The target was an ArsR/SmtB family transcription factor from Streptosporangiales, possibly represented by a single domain. The site comprised a helical surface with adjoining strands and loops, and the binder was an 82-residue minibinder.

Target sequence: MRWLPEPARESLTLATVLHALSDPVRLELVRRARVTPDSTCAVLAEGMDVPMSTLTNHFRIMREAGVVSMAVDGRHRRIRVRADDLRDRLPGLLDLVLRLAETDQAPV

Starting binder sequence: SPSEDDPNYTPIRIDKDGVYIKDENGNDLLVTITAEKLEKALENLDMFGADPDIQPRGDYAILFVEKKDHPMALKIFLEFEQ

Here is the predicted structure of the unmutated complex.
């Protein structure tokens, strides 16, 4: 299993992470990825009415911001929220954002 | 590496005019796509696990995807059609 490039833990910033979380599709993808770690991109996107090209950009944005890690596992890409890194550098942020997103009721 | 002889793979011709792919009804379709957009379409195929393998043939290339991934490939190429 090979991990794709991602920012170091110590380089994570509030602004970069907030920007990555500022989209309703990305919020839902992160919510799903936290519930079911190491799911493939296809599984995380299941049932979303979003073009595949847009989803690909969303996964790249989240990896490059340091919100998720992406591992190559054969032909599949598996997504994991960087929960420990985010808790260390931005304590409480992800929990609060996802809790508020739950009550937002915006469909994806 | 897949070849034209592998029954689990569908060869998809790509040349200067575009991507030659069967539509959902099995009819031949030419999807017009720029070289830049083709690269992005291949990246999308890879992201979603289609494991695309493109093999040059001089003036054209053959893209191999498993038959089960053909509907995904069609959808992606149509998203990038110019």
């Amino acid at each position: 299993m090979r991990w794709l490039p991602e920012p170091a833990r110590e380089s994570l910033t509030l602004a970069t992470v907030l920007h990555a979380l500022s989209d309703p599709v990305r919020l839902e993808l992160v919510r799903r990825a936290r519930v079911t770690p190491d799911s493939t991109c296809a599984v995380l996107a299941e049932g979303m009415d979003v073009p595949m090209s847009t989803l690909t950009n969303h996964f790249r944005i989240m990896r490059e911001a340091g919100v998720v890690s992406m591992a190559v596992d054969g032909r599949h890409r598996r997504i994991r929220v960087r929960a420990d890194d985010l808790r260390d550098r931005l304590p409480g942020l992800l929990d609060l954002v996802l809790r508020l997103a739950e009550t937002d009721q915006a469909p994806v | 590496s897949p070849s034209e002889d592998d029954p689990n793979y569908t060869p998809i011709r790509i040349d200067k005019d575009g991507v030659y792919i069967k539509d959902e009804n099995g009819n031949d379709l030419l999807v017009t796509i720029t070289a830049e957009k083709l690269e992005k379409a291949l990246e999308n195929l890879d992201m979603f696990g289609a494991d695309p393998d493109i093999q040059p043939r001089g003036d054209y290339a053959i893209l191999f995807v498993e038959k089960k991934d053909h509907p995904m490939a069609l959808k992606i190429f149509l998203e990038f059609e110019q």

All structures and binding outcomes described here were predicted computationally, and none was measured in an assay.

At the outset, the binder's first helix faced a hydrophobic patch formed by target Cys41, Ala42, Met52, Leu55 and Met70, together with the polar Thr56, Arg60 and Arg77. The following binder loop ran alongside target Arg75, while the second helix lay against target Pro51, Met52 and Ser53. Each variant was compared with its parent, the best design up to that point. Replacements always refer to the binder.

The first variant combined p.Glu43Arg and p.Asp46Pro in the first helix, where Glu43 had formed a salt bridge with target Arg60 and Asp46 another with target Arg77. When the pair was modeled, the complex was strongly destabilized. No reliable binding arrangement emerged. Arginine would bring like charges together, and proline would remove an acid while straining the helix, so either could have been responsible.

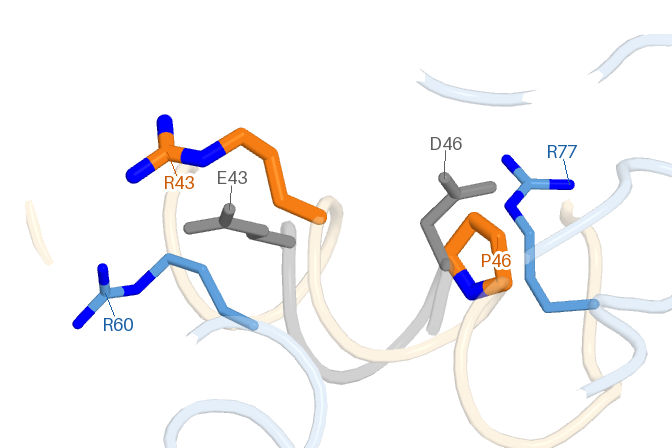
The p.Glu43Arg and p.Asp46Pro replacements near target Arg60 and Arg77, with old side chains in gray, new ones in orange and target residues in blue. Each close-up shows one of several predicted models, with close polar atoms joined by dashes; the text goes by what most predictions agree on, which may be fewer bonds.

In the second helix, p.Glu79Gln altered a residue that had rested against target Pro51 and Met52 and hydrogen-bonded to the Met52 and Ser53 backbone and the Ser53 side chain. This was predicted to be a strongly affinity-reducing change. The binder could not be placed with confidence. Since glutamine is almost the same size, the likely loss was the carboxylate, which accepts hydrogen bonds through both oxygens.

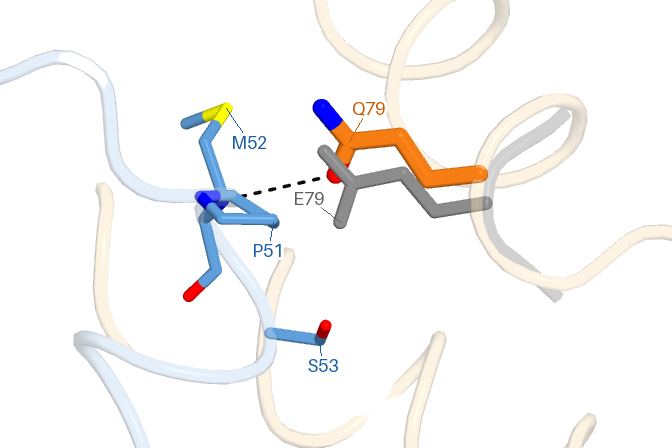
The p.Glu79Gln replacement beside target Pro51, Met52 and Ser53.

The replacement p.Ile76Phe enlarged a second-helix side chain that had touched target Met52. Its computed effect on binding was highly unfavorable. The geometry of the complex became uncertain, perhaps because a rigid aromatic ring did not fit the space isoleucine had occupied.

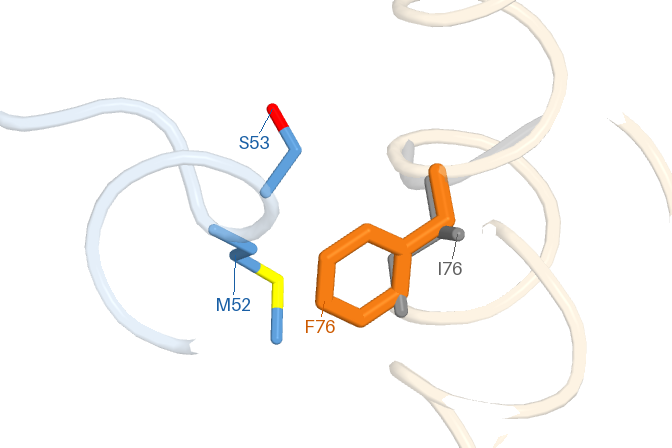
The p.Ile76Phe variant overlaid on the parent's pose, near target Met52 and Ser53.

Another variant paired p.Glu43Leu with p.Phe48Lys. Glu43 had bridged to target Arg60, and Phe48 had nestled among target Cys41, Ala42, Met52 and Leu55. Together they severely compromised predicted affinity, and no dependable complex was obtained. Both losing an ion pair and placing a charge in a hydrophobic patch could be costly, but their contributions were not separated.

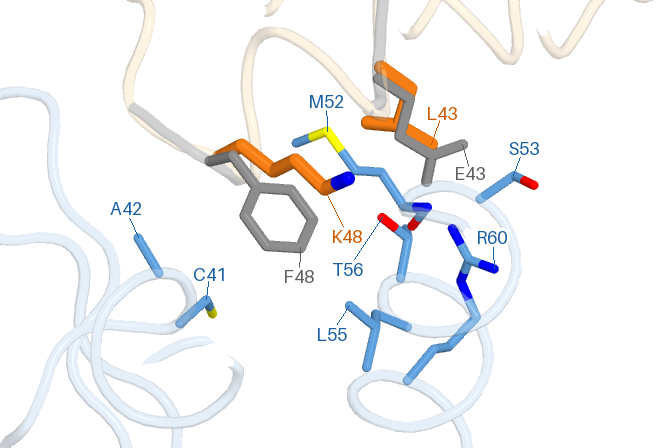
The p.Glu43Leu and p.Phe48Lys variant overlaid on the parent's pose, with target Cys41, Ala42, Met52, Leu55 and Arg60 among the residues drawn.

With p.Met72Leu, the change fell on another second-helix neighbor of target Met52. Adding it was expected to make binding weaker. The new contacts could not be established, although branched leucine may have lacked the reach and flexibility of methionine.

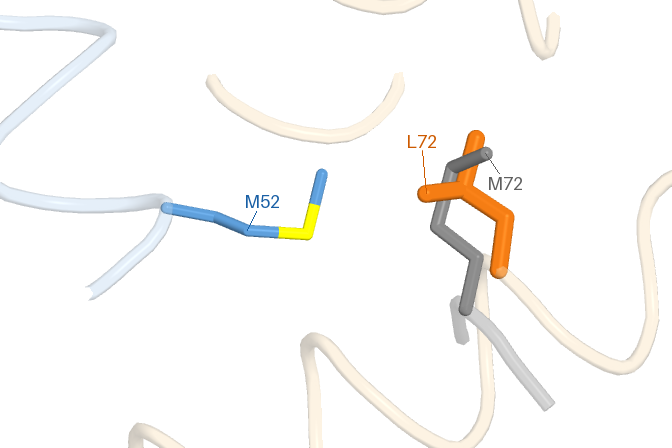
The p.Met72Leu replacement next to target Met52.

The combination of p.Asp46Glu and p.Glu79Val involved the acid paired with target Arg77 and the acid hydrogen-bonded to target Met52 and Ser53. In the model, the complex was greatly destabilized and had no well-defined arrangement. Valine's side chain cannot form hydrogen bonds, which offered an explanation consistent with Gln79, though this variant alone could not apportion the loss.

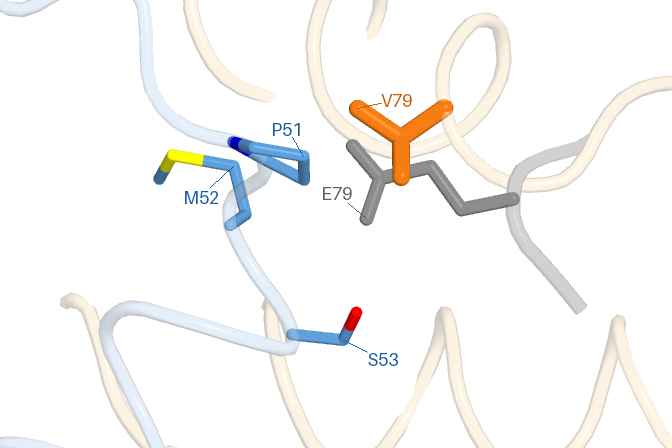
The p.Glu79Val replacement beside target Pro51, Met52 and Ser53.

The replacements p.Phe48Trp and p.Phe80Ser were made together. Phe48 had occupied the target's hydrophobic patch, while Phe80, in the second helix, had leaned on target Ser53. The variant was predicted to reduce affinity, and its placement was unreliable. Tryptophan may have crowded the patch, or serine may have left too little contact surface.

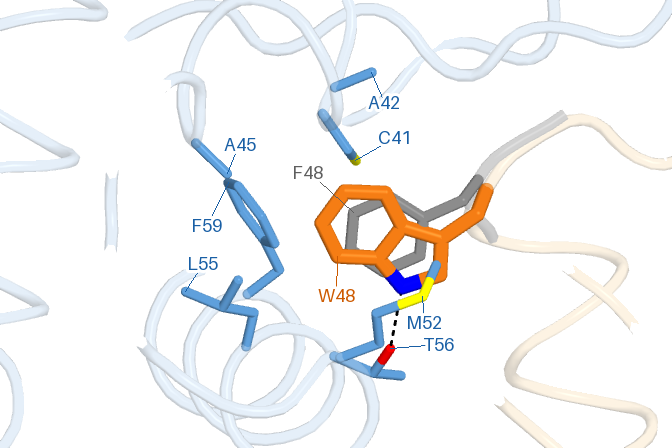
The p.Phe48Trp replacement among target residues including Cys41, Ala42, Met52 and Leu55.

Next, p.Asp51Tyr accompanied p.Met72Leu, changing a loop residue that had lain against target Arg75 and the methionine beside target Met52. The predicted effect on binding was very unfavorable, with no trustworthy arrangement. The loss exceeded that from Leu72 alone, suggesting an added cost from exchanging an acid near arginine for a bulky neutral ring.

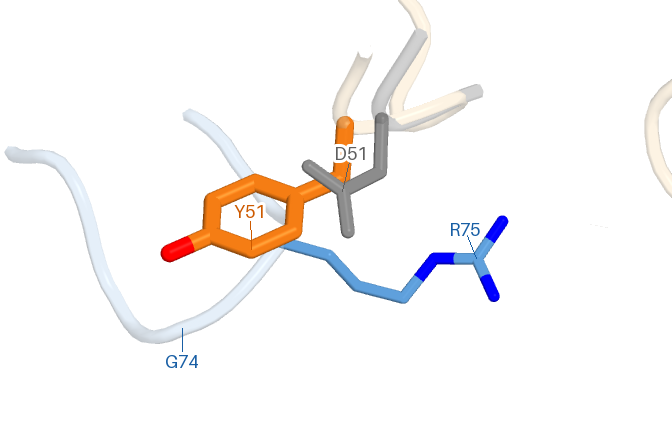
The p.Asp51Tyr replacement near target Gly74 and Arg75.

Both p.Lys68Pro and p.Glu79Asn lay in the second helix, where Lys68 had sat close to the like-charged target Arg75 and Glu79 had hydrogen-bonded to target Met52 and Ser53. The pair compromised predicted affinity and left the binder's position unresolved. Asparagine, shorter and neutral, probably could not reproduce the glutamate's bonds. The contacts did not explain why the loss was milder than with Gln79.

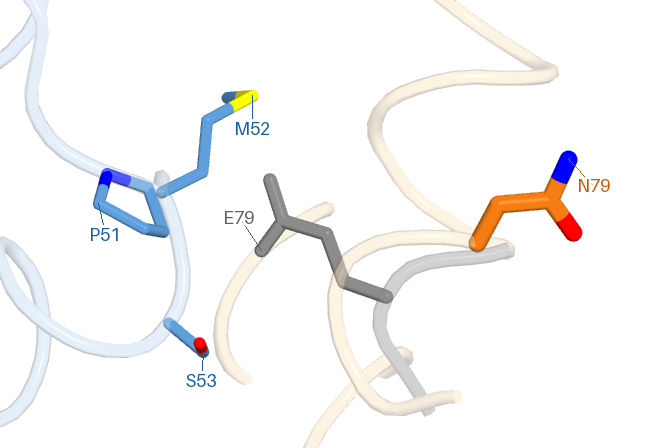
The variant carrying p.Glu79Asn overlaid on the parent's pose, beside target Pro51, Met52 and Ser53.

A further variant introduced p.Gly49Glu and p.Lys68Glu around target Arg75, to which the loop residue Gly49 had made a backbone hydrogen bond and near which Lys68 had held a positive charge. Adding them was expected to make binding much weaker. Despite the apparent charge complementarity, no credible complex formed in the model, possibly because the loop depended on glycine's conformational freedom.

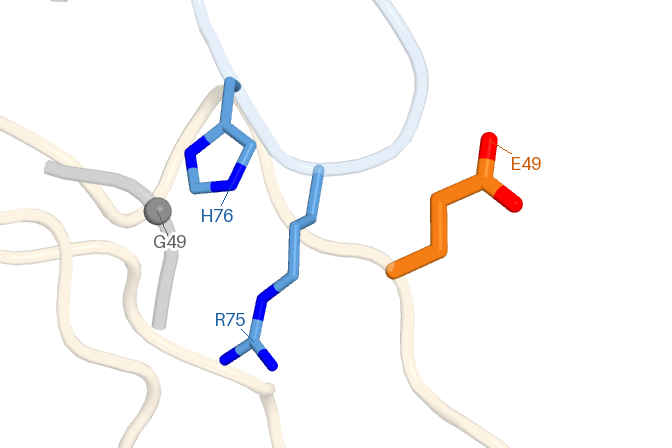
The variant carrying p.Gly49Glu overlaid on the parent's pose, near target Arg75 and His76.

In the same loop, p.Ala50Asp changed a residue whose backbone had also hydrogen-bonded to target Arg75. When it was modeled, the complex was destabilized, and the interface could not be reliably described. Aspartate may have disturbed the loop's shape, outweighing any attraction to the arginine.

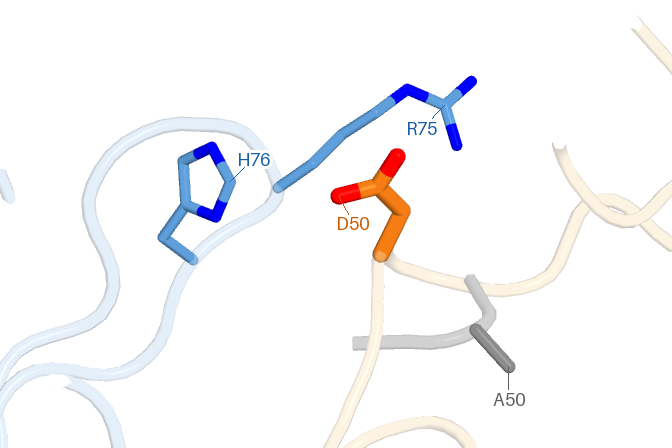
The p.Ala50Asp replacement near target Arg75 and His76.

On its own, p.Asp46Glu lengthened the first-helix acid that had paired with target Arg77. It was predicted to enhance affinity, and the variant became the parent. The salt bridge persisted, perhaps with better geometry, and glutamate also generally suits helices better than aspartate. This result pointed to Val79 as the source of the loss in the earlier combination.

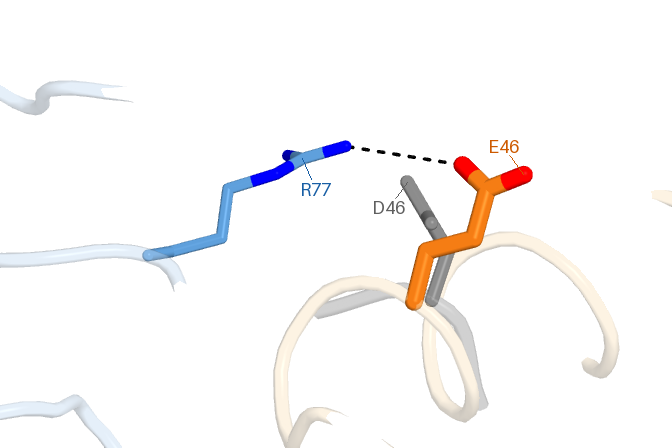
The p.Asp46Glu replacement facing target Arg77.

The new parent then received p.Asn44Leu and p.Lys75Asn. Asn44, in the first helix, had hydrogen-bonded to the target's Ser53 backbone and to Thr56, which it also lay against, whereas Lys75, in the second, had only grazed target Met52. The computed effect on binding was strongly unfavorable, and the binder had no dependable placement. Leucine's inability to satisfy those polar partners was a plausible cause, although Asn75 could have contributed.

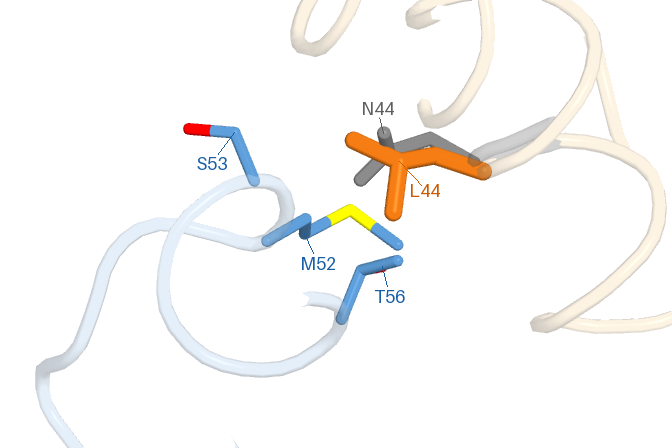
The variant carrying p.Asn44Leu overlaid on the parent's pose, near target Met52, Ser53 and Thr56.

The pairing of p.Thr32Ala and p.Asn44Ser changed a loop residue without persistent target contact and the same asparagine beside target Ser53 and Thr56. It boosted predicted affinity, and both replacements were carried forward. Ala32 made no stable contact, while Ser44 kept the hydrogen bond to Thr56 but not that to Ser53. Binder Glu43 now touched Thr56, whereas binder Met47 and Glu79 lost their packing against target Arg77 and Met52, respectively. A smaller polar residue may have let the helix settle differently, but neither replacement was tested alone.

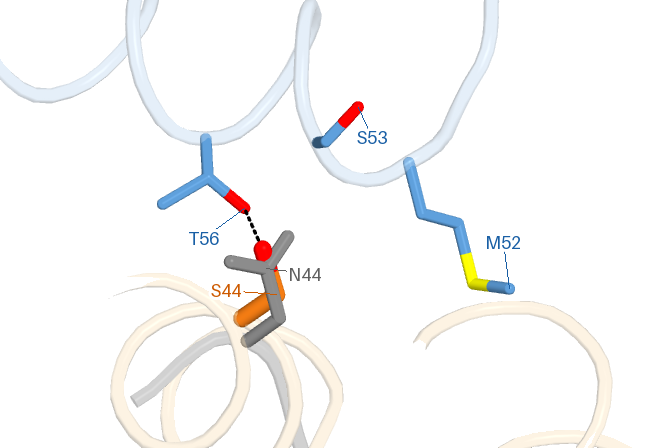
The p.Asn44Ser replacement near target Met52, Ser53 and Thr56.

The replacements p.Asp17Asn, in a loop, and p.Ala35Pro, in the first helix, affected residues with no lasting target contact. Adding them was expected to leave binding about the same, and the parent was retained. Neither new residue engaged the target, which probably accounted for the tolerance.

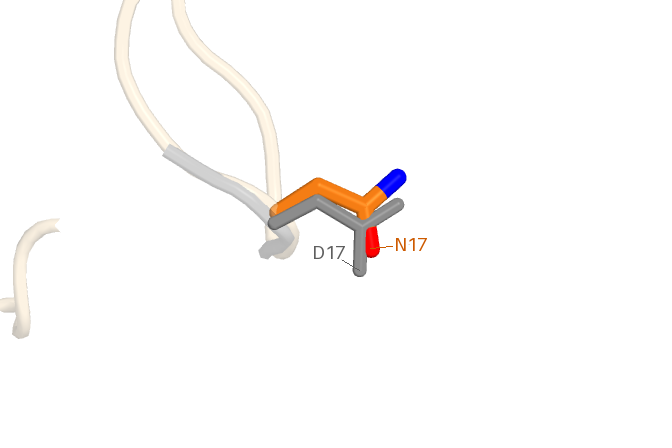
The p.Asp17Asn replacement, with no target residue close enough to be drawn.

In a binder strand, p.Glu66Lys reversed the charge of a residue that had formed a salt bridge with target Arg75. The modeled complex was destabilized, and the variant was set aside. Lys66 remained near Arg75, so attraction had presumably given way to repulsion.

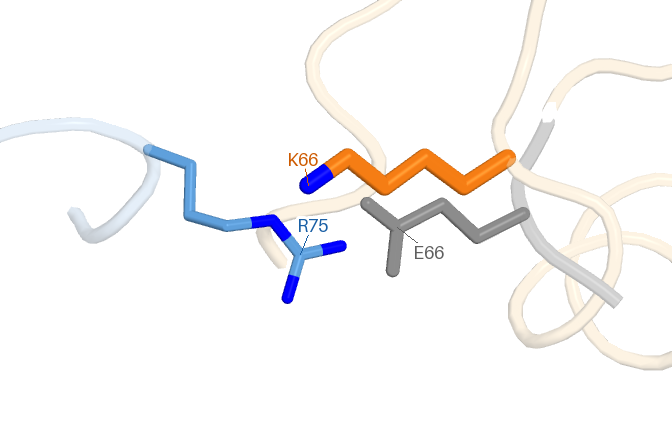
The p.Glu66Lys replacement beside target Arg75.

The loop replacement p.Gly49Glu was then examined singly, at the glycine whose backbone had bonded to target Arg75. It was predicted to reduce affinity sharply, and no reliable arrangement was found. Glu49 was thus sufficient for a large loss without Glu68, supporting the inference that this position needed glycine's flexibility or small size.

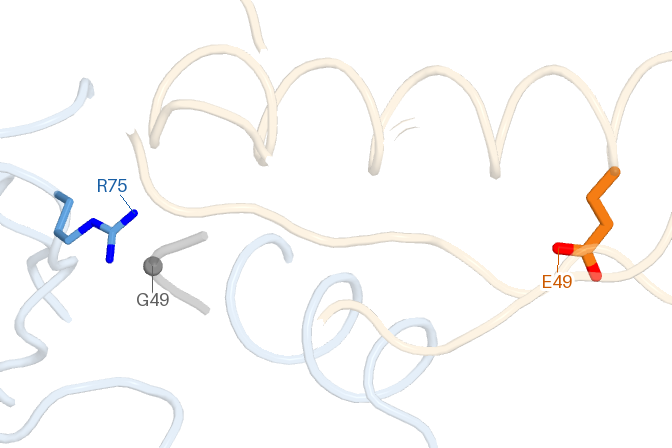
The p.Gly49Glu variant overlaid on the parent's pose, near target Arg75.

The replacement p.Ile33Arg altered a loop residue that had made no consistent contact with the target. Its computed effect on binding was favorable, and the variant became the parent. Arg33 made no consistent contact either, so the interface did not explain the gain. An effect on the binder's own conformation was possible.

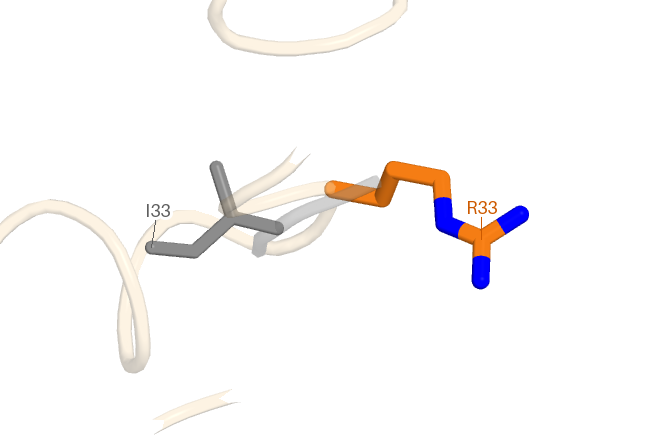
The p.Ile33Arg replacement with the earlier binder overlaid on the variant's pose, and no target residue close enough to be drawn.

Tyrosines were introduced by p.Glu46Tyr and p.Asp51Tyr. In the parent, Glu46 had formed a salt bridge with target Arg77, and Asp51 had both touched and ion-paired with target Arg75. The pair severely compromised predicted affinity and was not retained. Tyr46 rested against Arg77, while Tyr51 contacted Arg75 and target His76, hydrogen-bonding to the former through backbone and also to the latter. Binder Glu43 gained a salt bridge with target Arg63, and binder Phe80 reached target Thr56. However, the hydrogen bonds from binder Ser44 to the target's Met52 backbone and from binder Gly49 to Arg75 disappeared, as did the proximity of binder Lys68 to Arg75. The new contacts apparently could not compensate for the lost salt bridges and hydrogen bonds.

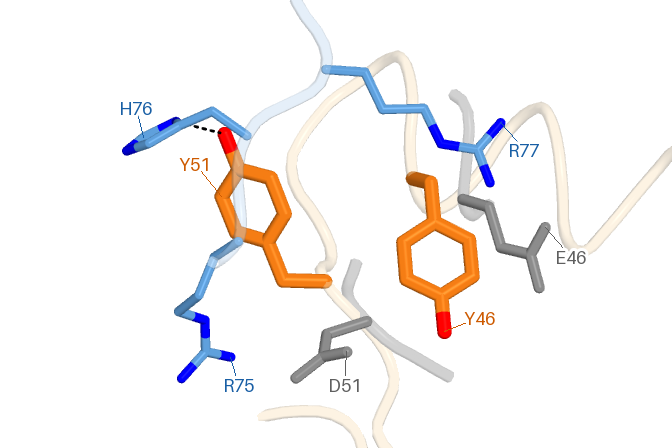
The p.Glu46Tyr and p.Asp51Tyr replacements near target Arg75, His76 and Arg77.

The best design overall carried p.Thr32Ala, p.Ile33Arg, p.Asn44Ser and p.Asp46Glu. It was predicted to bind far better than the starting binder, and its interface was modeled with confidence.

Final binder sequence: SPSEDDPNYTPIRIDKDGVYIKDENGNDLLVARTAEKLEKALESLEMFGADPDIQPRGDYAILFVEKKDHPMALKIFLEFEQ

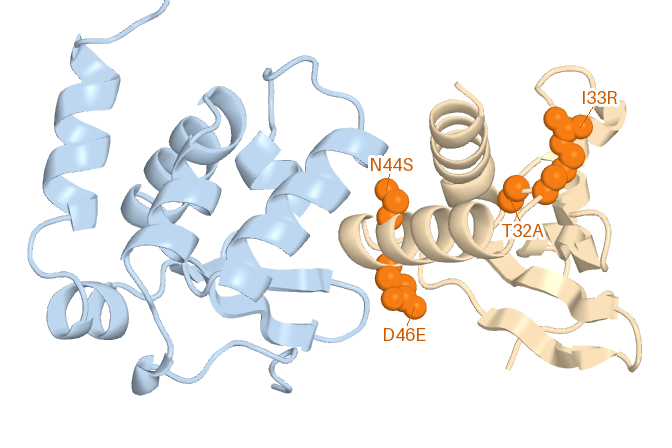
The whole final complex, with the target in pale blue, the binder in pale orange and side chains that differ from the start as orange spheres.

Taken together, the predictions favored a hydrophobic center bordered by acids. Binder Phe48 lay against target Cys41, Ala42, Met52 and Leu55, and binder Met47, which was never varied, against target Cys41, Thr56, Phe59 and Met70. Target Met52 was best served by binder Met72 and Ile76, where even hydrophobic alternatives fared worse. Around this center, the favored design placed Glu43 at target Arg60, Glu46 rather than aspartate at target Arg77, and Asp51, Glu66 and Asp69 at target Arg75. It also kept Glu79 for hydrogen bonds to target Met52 and Ser53, a small polar residue at position 44 for target Thr56, and Gly49 and Ala50 in the loop. Arg33 was favored for reasons the contacts did not reveal.

The predictions argued against neutralizing or reversing the interface acids, enlarging Ile76, branching at position 72, or adding acids at loop positions 49 and 50 simply because an arginine was nearby. Replacements of Phe48 and leucine at position 44 also appeared only in disfavored variants, although always alongside a second change.